# Side chains at the interface of a minibinder and a translation initiation inhibitor

The binder covered a largely acidic surface of its target, a translation initiation inhibitor, made of short helical stretches and adjoining loops.

Target sequence: MPDYRNDPTLPAPAFPGSHLVLDDDYVFASGLTAADIQGGETVIGDVSEETRWIMRQLQRLLEAADCRLDDVVRVDVHLVDLDEISDMDAAYAEFFTKDHYPARTCTESSKLYGDSRVEITLVARRSA

Starting design, a 91-residue minibinder: MEAHLARLRPEERPLVVFLMRALNGIAYVMKKAMRRAGAEEPLAEISRIMRELFERMDPAEDLEEGLRIMRRSLERLLEAYERFEREYGGR

Co-folded model of the target and the binder:
Amino acid sequence: MPDYRNDPTLPAPAFPGSHLVLDDDYVFASGLTAADIQGGETVIGDVSEETRWIMRQLQRLLEAADCRLDDVVRVDVHLVDLDEISDMDAAYAEFFTKDHYPARTCTESSKLYGDSRVEITLVARRSA
Amino acid sequence: MEAHLARLRPEERPLVVFLMRALNGIAYVMKKAMRRAGAEEPLAEISRIMRELFERMDPAEDLEEGLRIMRRSLERLLEAYERFEREYGGR
Repeated sequence: MPDYRNDPTLPAPAFPGSHLVLDDDYVFASGLTAADIQGGETVIGDVSEETRWIMRQLQRLLEAADCRLDDVVRVDVHLVDLDEISDMDAAYAEFFTKDHYPARTCTESSKLYGDSRVEITLVARRSA
Repeated sequence: MEAHLARLRPEERPLVVFLMRALNGIAYVMKKAMRRAGAEEPLAEISRIMRELFERMDPAEDLEEGLRIMRRSLERLLEAYERFEREYGGR
């Protein structure tokens, strides 16, 4: 049976979604923006800091589910300006082991929640 | 930033948030111009300035210290942009 979880340190979702959904094998995280994170309004507009804030929060969510970022197998990134991908990548890479980056798609979106420049979602494989 | 904001009086917080978002926007516009010019070192310089800004703001004790840090960061951004314009703005 899937387990539907919200993190008590984040604002309750203002949308019909859960921060995490777990089944036997995988953890599915909702996409996060800096606007979803307490205090994140200060970094909105700086894609590198938005990325760092989002990745730290996703790491915390995964840890609550007994997973690490090394367990991540899939990432989707949405940017409002693909010209910023190198800045996002440099910040993003800080959170992974080189040679073990997850499968990823990065696309451009015309607008993201709260005027954020980046949104990131992921799937992690649970430990056997 | 979260630690800095927590140390401020509630009425002081909106100014800091506004100024930080303004600095984020200024850096974005500068980097957009630098990308169009293929100016990789100026781009990296703006990124370093902004990272240092966020790092120094978090432990800042009060409004006066935060404003001083933000002022210095703006000065660094403007100096970097002026150098970029001299080298790449071209005539």

The binder's first helix lay across target residues Glu41 to Asp46 and reached the acidic group of Asp81, Asp83, Glu84 and Asp87. Its second helix met the target's Val43, Glu49, Arg52 and Glu94.

All structures and outcomes here came from computer prediction, with nothing measured. Each mutant carried replacements in the binder and was compared with the current lead, the best design up to that point.

## Valine 17 to asparagine, tyrosine 28 to glutamate

Val17 packed on the target's Glu41, while Tyr28 hydrogen-bonded to Asp81 and lay against Glu84 and Arg117. This mutant was predicted to bind far worse. Asn17 only grazed the target, and Glu28 lost the hydrogen bond and put a negative charge beside target Glu84. Repulsion and looser packing probably both contributed.

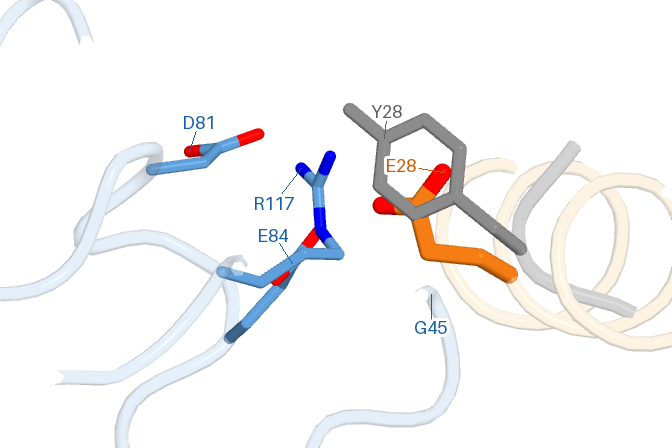
Tyrosine 28 to glutamate near target Asp81, Glu84 and Arg117, with the old side chain gray, the new one orange and target residues blue. The close-ups each come from a single predicted structure, whose polar contacts are dashed; only those that persist from model to model count as bonds in the text.

## Arginine 51 to glutamate, phenylalanine 54 to tyrosine

Arg51 formed a salt bridge with target Glu94 while resting against the like-charged Arg52. Phe54 packed on the target's Val43, Asp46 and Glu49. The pair was predicted to bind worse. Tyr54 kept that packing and added a hydrogen bond to the Thr42 backbone, but Glu51 hardly reached Arg52. Losing the bridge may have outweighed any relief from repulsion.

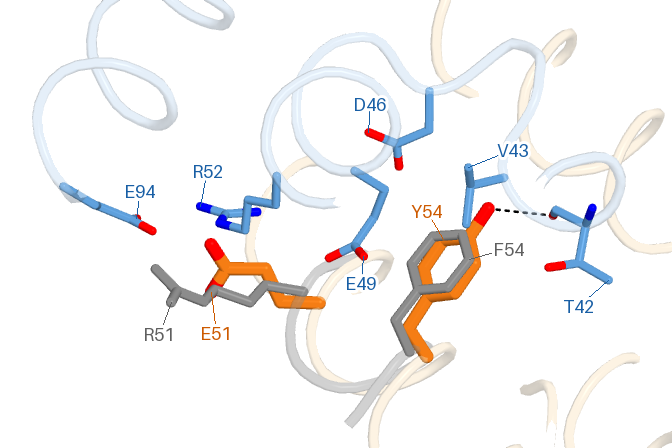
Arginine 51 to glutamate and phenylalanine 54 to tyrosine, with target Thr42, Val43, Asp46, Glu49, Arg52 and Glu94.

## Methionine 50 to arginine, glutamate 85 to leucine

Met50 brushed target Asp46, and Glu85, in the third helix, had no lasting target contact. Predicted binding was essentially unchanged, so the starting design remained the current lead. Arg50 gained a salt bridge with Asp46, while Leu85 stayed off the interface. An exposed salt bridge can cost about as much in lost hydration as it returns, which may have happened here.

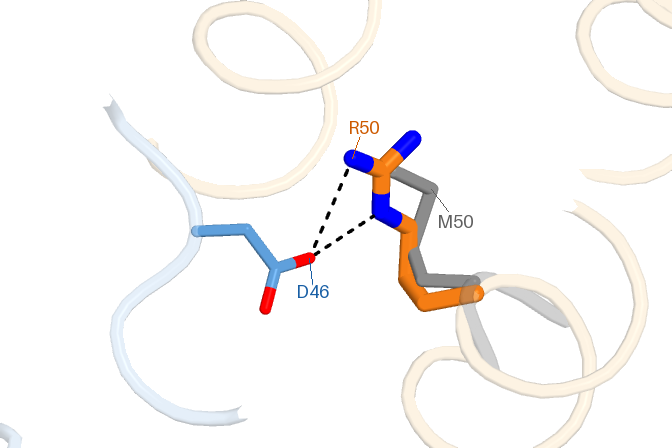
Methionine 50 to arginine, with target Asp46.

## Leucine 5 to lysine, arginine 21 to phenylalanine, phenylalanine 54 to leucine

Leu5 rested on the target's Thr42, Arg21 on Ile44, and Phe54 on Val43, Asp46 and Glu49. The mutant was predicted to bind much worse. Phe21 still met Ile44, but Lys5 came away and the smaller Leu54 no longer reached Asp46. Binder Asn24 also lost its hydrogen bond to the Thr42 backbone. Despite new contacts at target Asp81 and Asp83, the central fit had probably loosened.

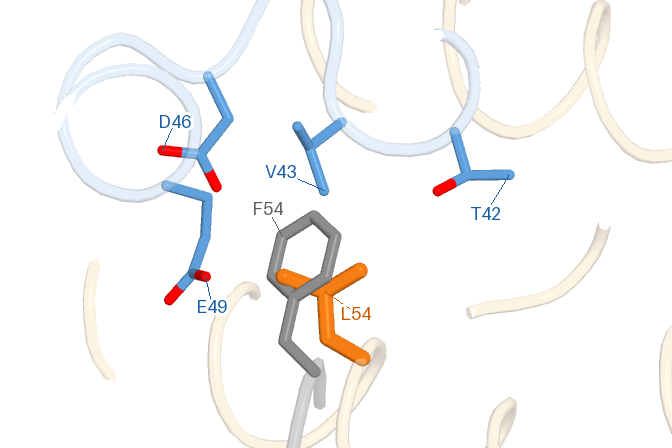
Phenylalanine 54 to leucine, with target Thr42, Val43, Asp46 and Glu49.

## Glutamate 2 to arginine, serine 47 to asparagine

Glu2, in the N-terminal loop, lightly touched target Gln38, and Ser47, in the second helix, lightly touched Asp87. This mutant was predicted to bind better and became the current lead. Arg2 hydrogen-bonded to the Gln38 backbone and packed on target Trp53, despite the nearby positive Arg60. Asn47 hydrogen-bonded to Asp87. Both longer side chains apparently closed gaps, and the binder's Met20 and Arg21 also gained packing on Thr42 and Glu41, respectively.

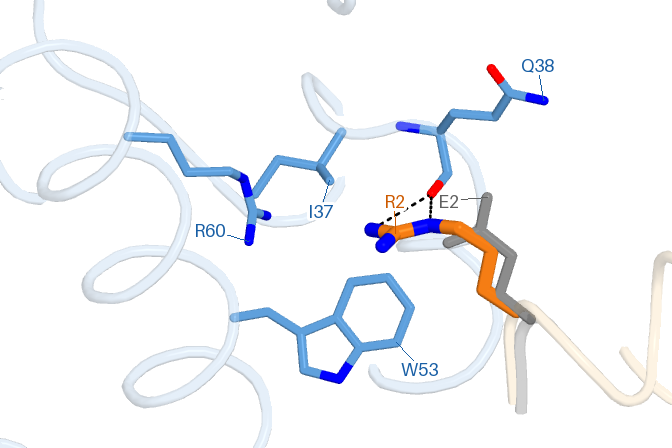
Glutamate 2 to arginine, with target Ile37, Gln38, Trp53 and Arg60.

## Arginine 2 to lysine, valine 17 to tyrosine, leucine 43 to tyrosine

Arg2 engaged the target's Gln38 and Trp53, Val17 met Glu41, and the binder's Leu43 skimmed Asp87. Together the replacements were predicted to bind worse. Lys2 lost the backbone hydrogen bond, while Tyr17 spread onto Thr42. Tyr43 hydrogen-bonded to Asp87, but binder Arg35 shifted its salt bridge from Asp87 to Asp83. The added ring may have displaced a useful partner.

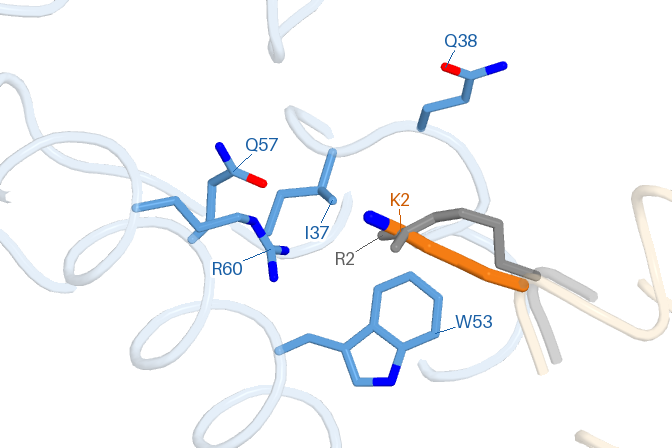
Arginine 2 to lysine, with target Ile37, Gln38, Trp53, Gln57 and Arg60.

## Methionine 20 to aspartate, arginine 21 to methionine, arginine 51 to tryptophan

Met20 packed on target Thr42. In the current lead, Arg21 lay on Glu41 and Ile44 and formed a salt bridge with Asp115, while Arg51 paired with Glu94. Binding was predicted to be far worse, and the mutant could not be placed reliably on the target. Removing positive charges and adding a negative one plausibly clashed with this acidic surface.

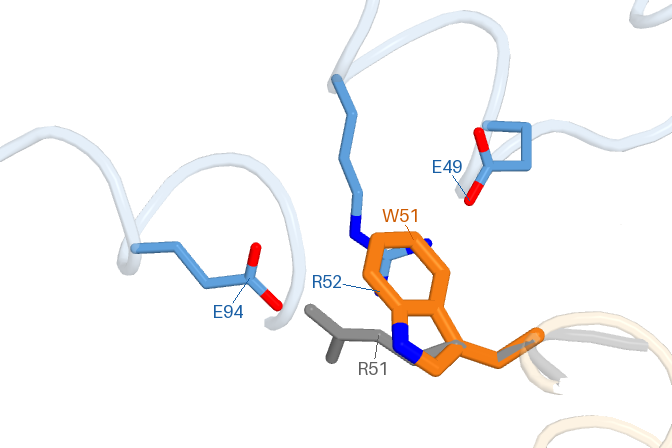
Arginine 51 to tryptophan, laid onto the earlier design's pose, with target Glu49, Arg52 and Glu94.

## Isoleucine 26 to valine, asparagine 47 to serine

Ile26 lay off the interface, and Asn47 hydrogen-bonded to target Asp87. The mutant was predicted to bind worse. Ser47 made only a glancing contact, suggesting that serine was too short for the bond. Val26 did not engage the target, though an effect within the binder could not be excluded.

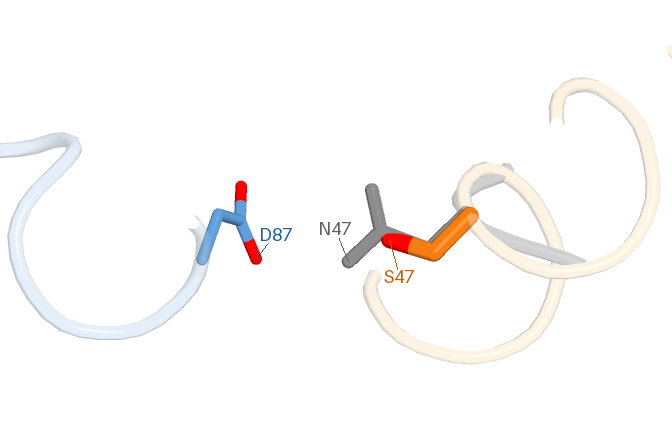
Asparagine 47 to serine, with target Asp87.

## Asparagine 24 to threonine, lysine 32 to arginine

Asn24 hydrogen-bonded to the target backbone at Thr42 and Ile44 and packed on Gly45 and Asp46. Lys32, originally paired with Asp81, now scarcely touched it. These replacements were predicted to bind worse. Thr24 kept the packing without the hydrogen bonds, Arg32 found no partner, and neighboring Met20 and Arg21 lost contacts. Asparagine's amide had probably held this stretch in register.

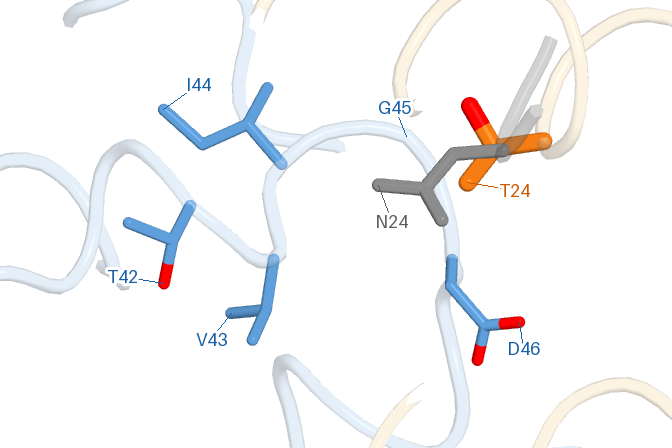
Asparagine 24 to threonine, with target residues Thr42 to Asp46.

## Tyrosine 28 to lysine, lysine 31 to asparagine, asparagine 47 to alanine

Tyr28 contacted the target's Asp81, Glu84 and Arg117. Lys31 formed a salt bridge with Asp87, which also accepted the hydrogen bond from Asn47. The result was predicted to bind far worse. Lys28 lay against the like-charged Arg117, Asn31 and Ala47 lost touch with the target, and the binder's N-terminus shed contacts. The lost bonds to Asp87 were a likely cause.

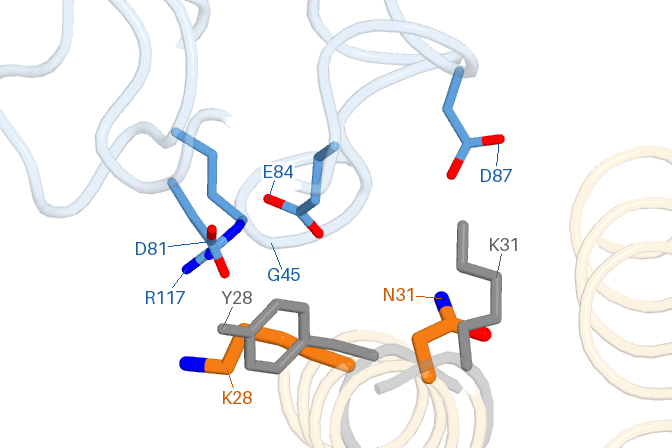
Tyrosine 28 to lysine and lysine 31 to asparagine, with target Gly45, Asp81, Glu84, Asp87 and Arg117.

## Methionine 20 to histidine, asparagine 24 to arginine, phenylalanine 54 to tyrosine

Met20, Asn24 and Phe54 together gripped the target segment from Thr42 to Glu49. This combination was predicted to bind much worse and yielded no dependable bound structure. Tyr54 had been accommodated in an earlier mutant, so suspicion fell more on His20 and on Arg24, which may have been too long to sit against the target backbone.

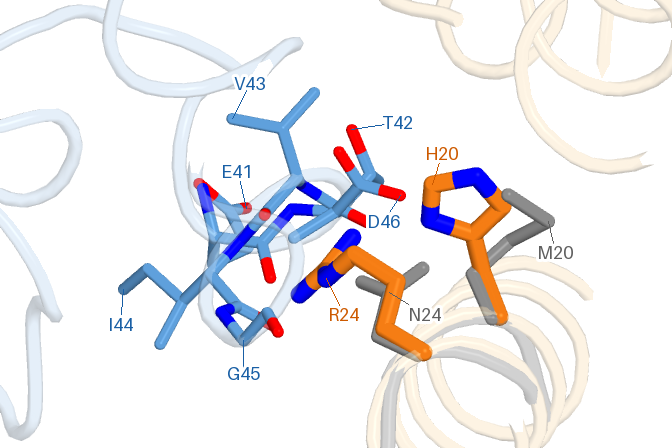
Methionine 20 to histidine and asparagine 24 to arginine, laid onto the earlier design's pose, with target residues Glu41 to Asp46.

## Leucine 23 to isoleucine, leucine 53 to glutamine, glutamate 55 to arginine

None of these binder residues, in the first and second helices, touched the target consistently. The mutant was predicted to bind better, and all three replacements passed into the current lead. The new side chains also stayed off the interface, and the only added contact was Arg2 packing on target Gln38. The contacts did not readily explain the gain, though a more positive net charge may have helped.

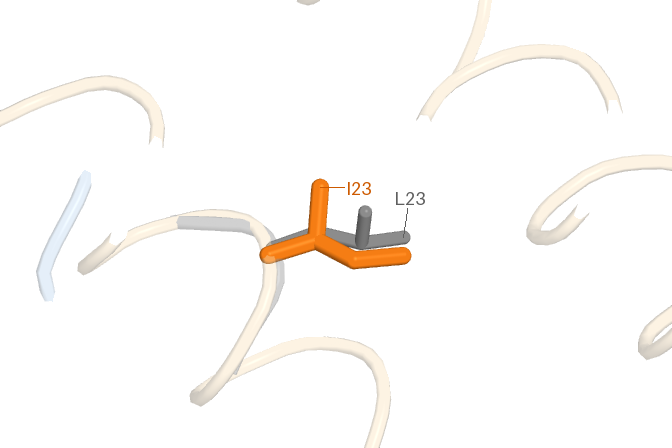
Leucine 23 to isoleucine, with no target residue close enough to be drawn.

## Lysine 31 to isoleucine, phenylalanine 54 to tyrosine

Lys31 paired with target Asp87, and Phe54 covered Val43, Asp46 and Glu49. Far worse binding was predicted, with the binder's placement left uncertain. Isoleucine could offer the aspartate neither charge nor a hydrogen bond, making it the likelier cause, although Tyr54 may have contributed.

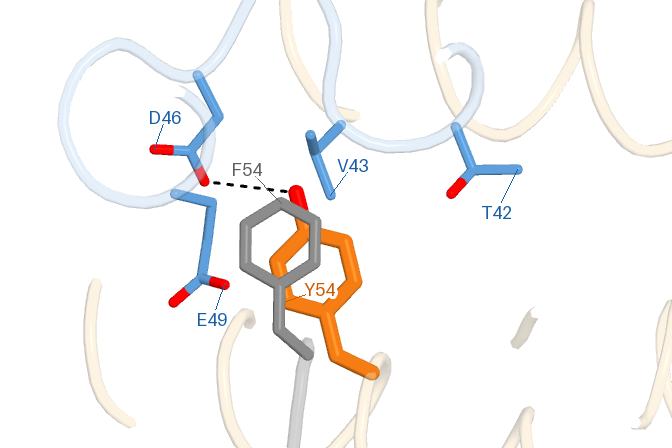
Phenylalanine 54 to tyrosine, with target Thr42, Val43, Asp46 and Glu49.

## Methionine 20 to tyrosine, asparagine 24 to tryptophan, arginine 51 to tryptophan

Met20 lay on target Thr42, Asn24 bonded to the adjoining backbone, and Arg51 bridged to Glu94. This mutant was predicted to bind far worse, and no convincing complex emerged. The bulky rings probably crowded a close fit while removing polar interactions.

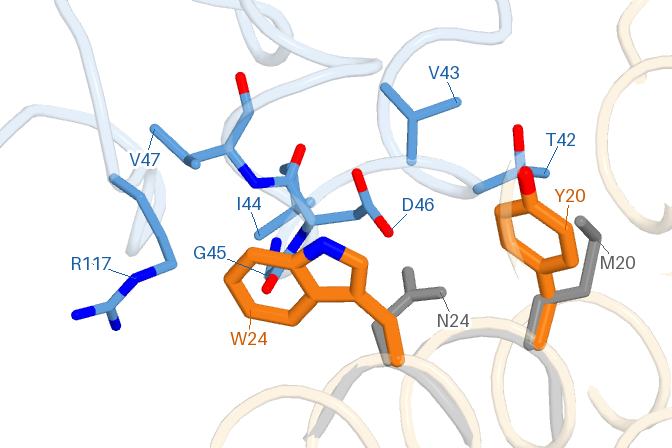
Methionine 20 to tyrosine and asparagine 24 to tryptophan, laid onto the earlier design's pose, with target residues Thr42 to Val47 and Arg117.

## Tyrosine 28 to arginine, tyrosine 81 to phenylalanine

Tyr28 hydrogen-bonded to target Asp81 and packed on Glu84 and Arg117, whereas the binder's Tyr81 sat off the interface in the third helix. The pair was predicted to bind better and became the current lead. Arg28 packed on Arg117 despite their like charges, and Phe81 had no steady target contact. Binder His4 gained a hydrogen bond to Thr42 and packing on Trp53, as Met1 and Arg2 gave up some packing.

Flat guanidinium groups can stack in a way lysine cannot, which might have favored Arg28. However, Lys28 had met the same partner in a mutant with other replacements, and Phe81 was never tested separately, so the cause remained open.

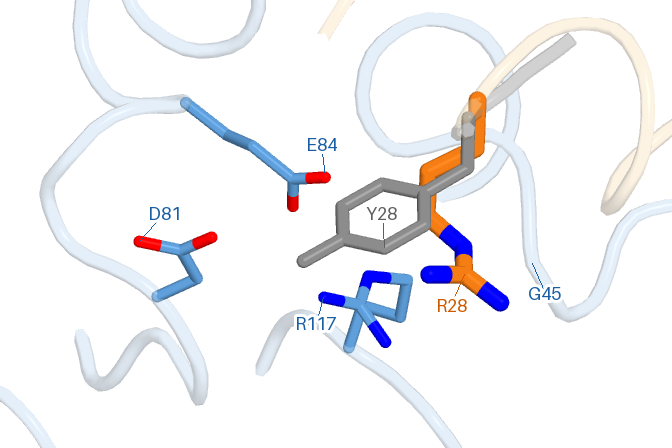
Tyrosine 28 to arginine, with target Gly45, Asp81, Glu84 and Arg117.

## Arginine 21 to histidine, lysine 31 to tyrosine

Arg21 packed on the target's Glu41 and Ile44 and paired with Asp115, while Lys31 paired with Asp87. The mutant was predicted to bind much worse and had no trustworthy position on the target. Two largely neutral rings presumably could not replace the salt bridges along the first helix.

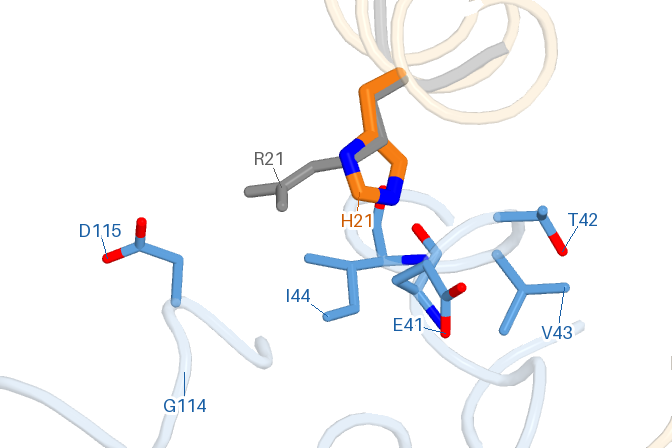
Arginine 21 to histidine, laid onto the earlier design's pose, with target Glu41 to Ile44, Gly114 and Asp115.

## Arginine 2 to serine, lysine 31 to glutamate

Arg2 by now only brushed target Trp53, while Lys31 still paired with Asp87. These replacements were predicted to bind far worse. Ser2 left the interface, and Glu31 sat near the target's Asp46 and Asp87. Binder Asn47 lost its bond to Asp87, although Arg28 gained one to the Gly45 backbone. Turning attraction into repulsion probably dominated.

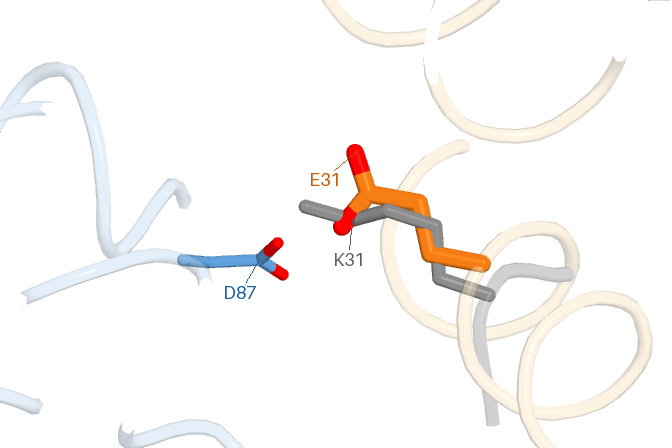
Lysine 31 to glutamate, with target Asp87.

## What the target wanted from a binder

The best design overall carried Arg2, Ile23, Arg28, Asn47, Gln53, Arg55 and Phe81. It was predicted to bind far better than the starting design, with a confidently modelled interface.

Final design: MRAHLARLRPEERPLVVFLMRAINGIARVMKKAMRRAGAEEPLAEINRIMREQFRRMDPAEDLEEGLRIMRRSLERLLEAFERFEREYGGR

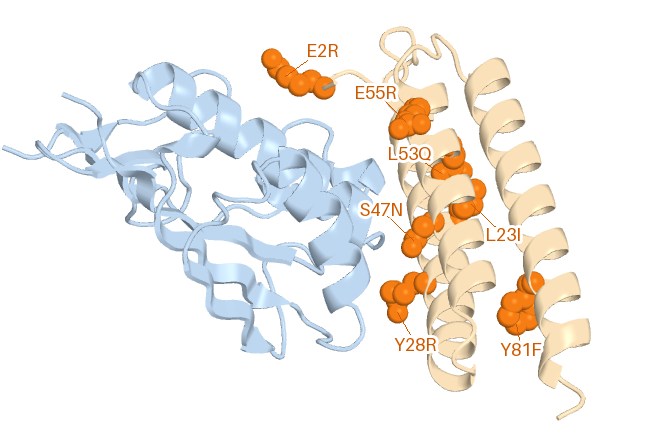
The whole final complex, with the target pale blue, the binder pale orange and side chains that differ from the start as orange spheres.

The predictions favored positive binder side chains facing the target's acids: Lys31 and Arg35 at Asp87, Arg21 at Asp115, and Arg51 at Glu94. Every mutant that replaced Lys31 was predicted to bind far worse. Compact amides suited the hydrogen-bonding positions, with Asn24 against the target backbone at Thr42 and Ile44, and Asn47 at Asp87. The binder's Val17, Met20 and Phe54 supplied nonpolar packing around these, while its N-terminus reached Thr42 and Trp53 and its Arg28 rested on Arg117.

The predictions disfavored acids at binder positions 20, 28, 31 and 51, rings at 20 and 21, bulk at 24, and shorter side chains at 47. Because replacements always came in groups, these preferences were inferences. An added hydrogen bond or salt bridge did not ensure better predicted binding, and the favored designs all kept the central backbone bonds and the pairing with Asp87 intact.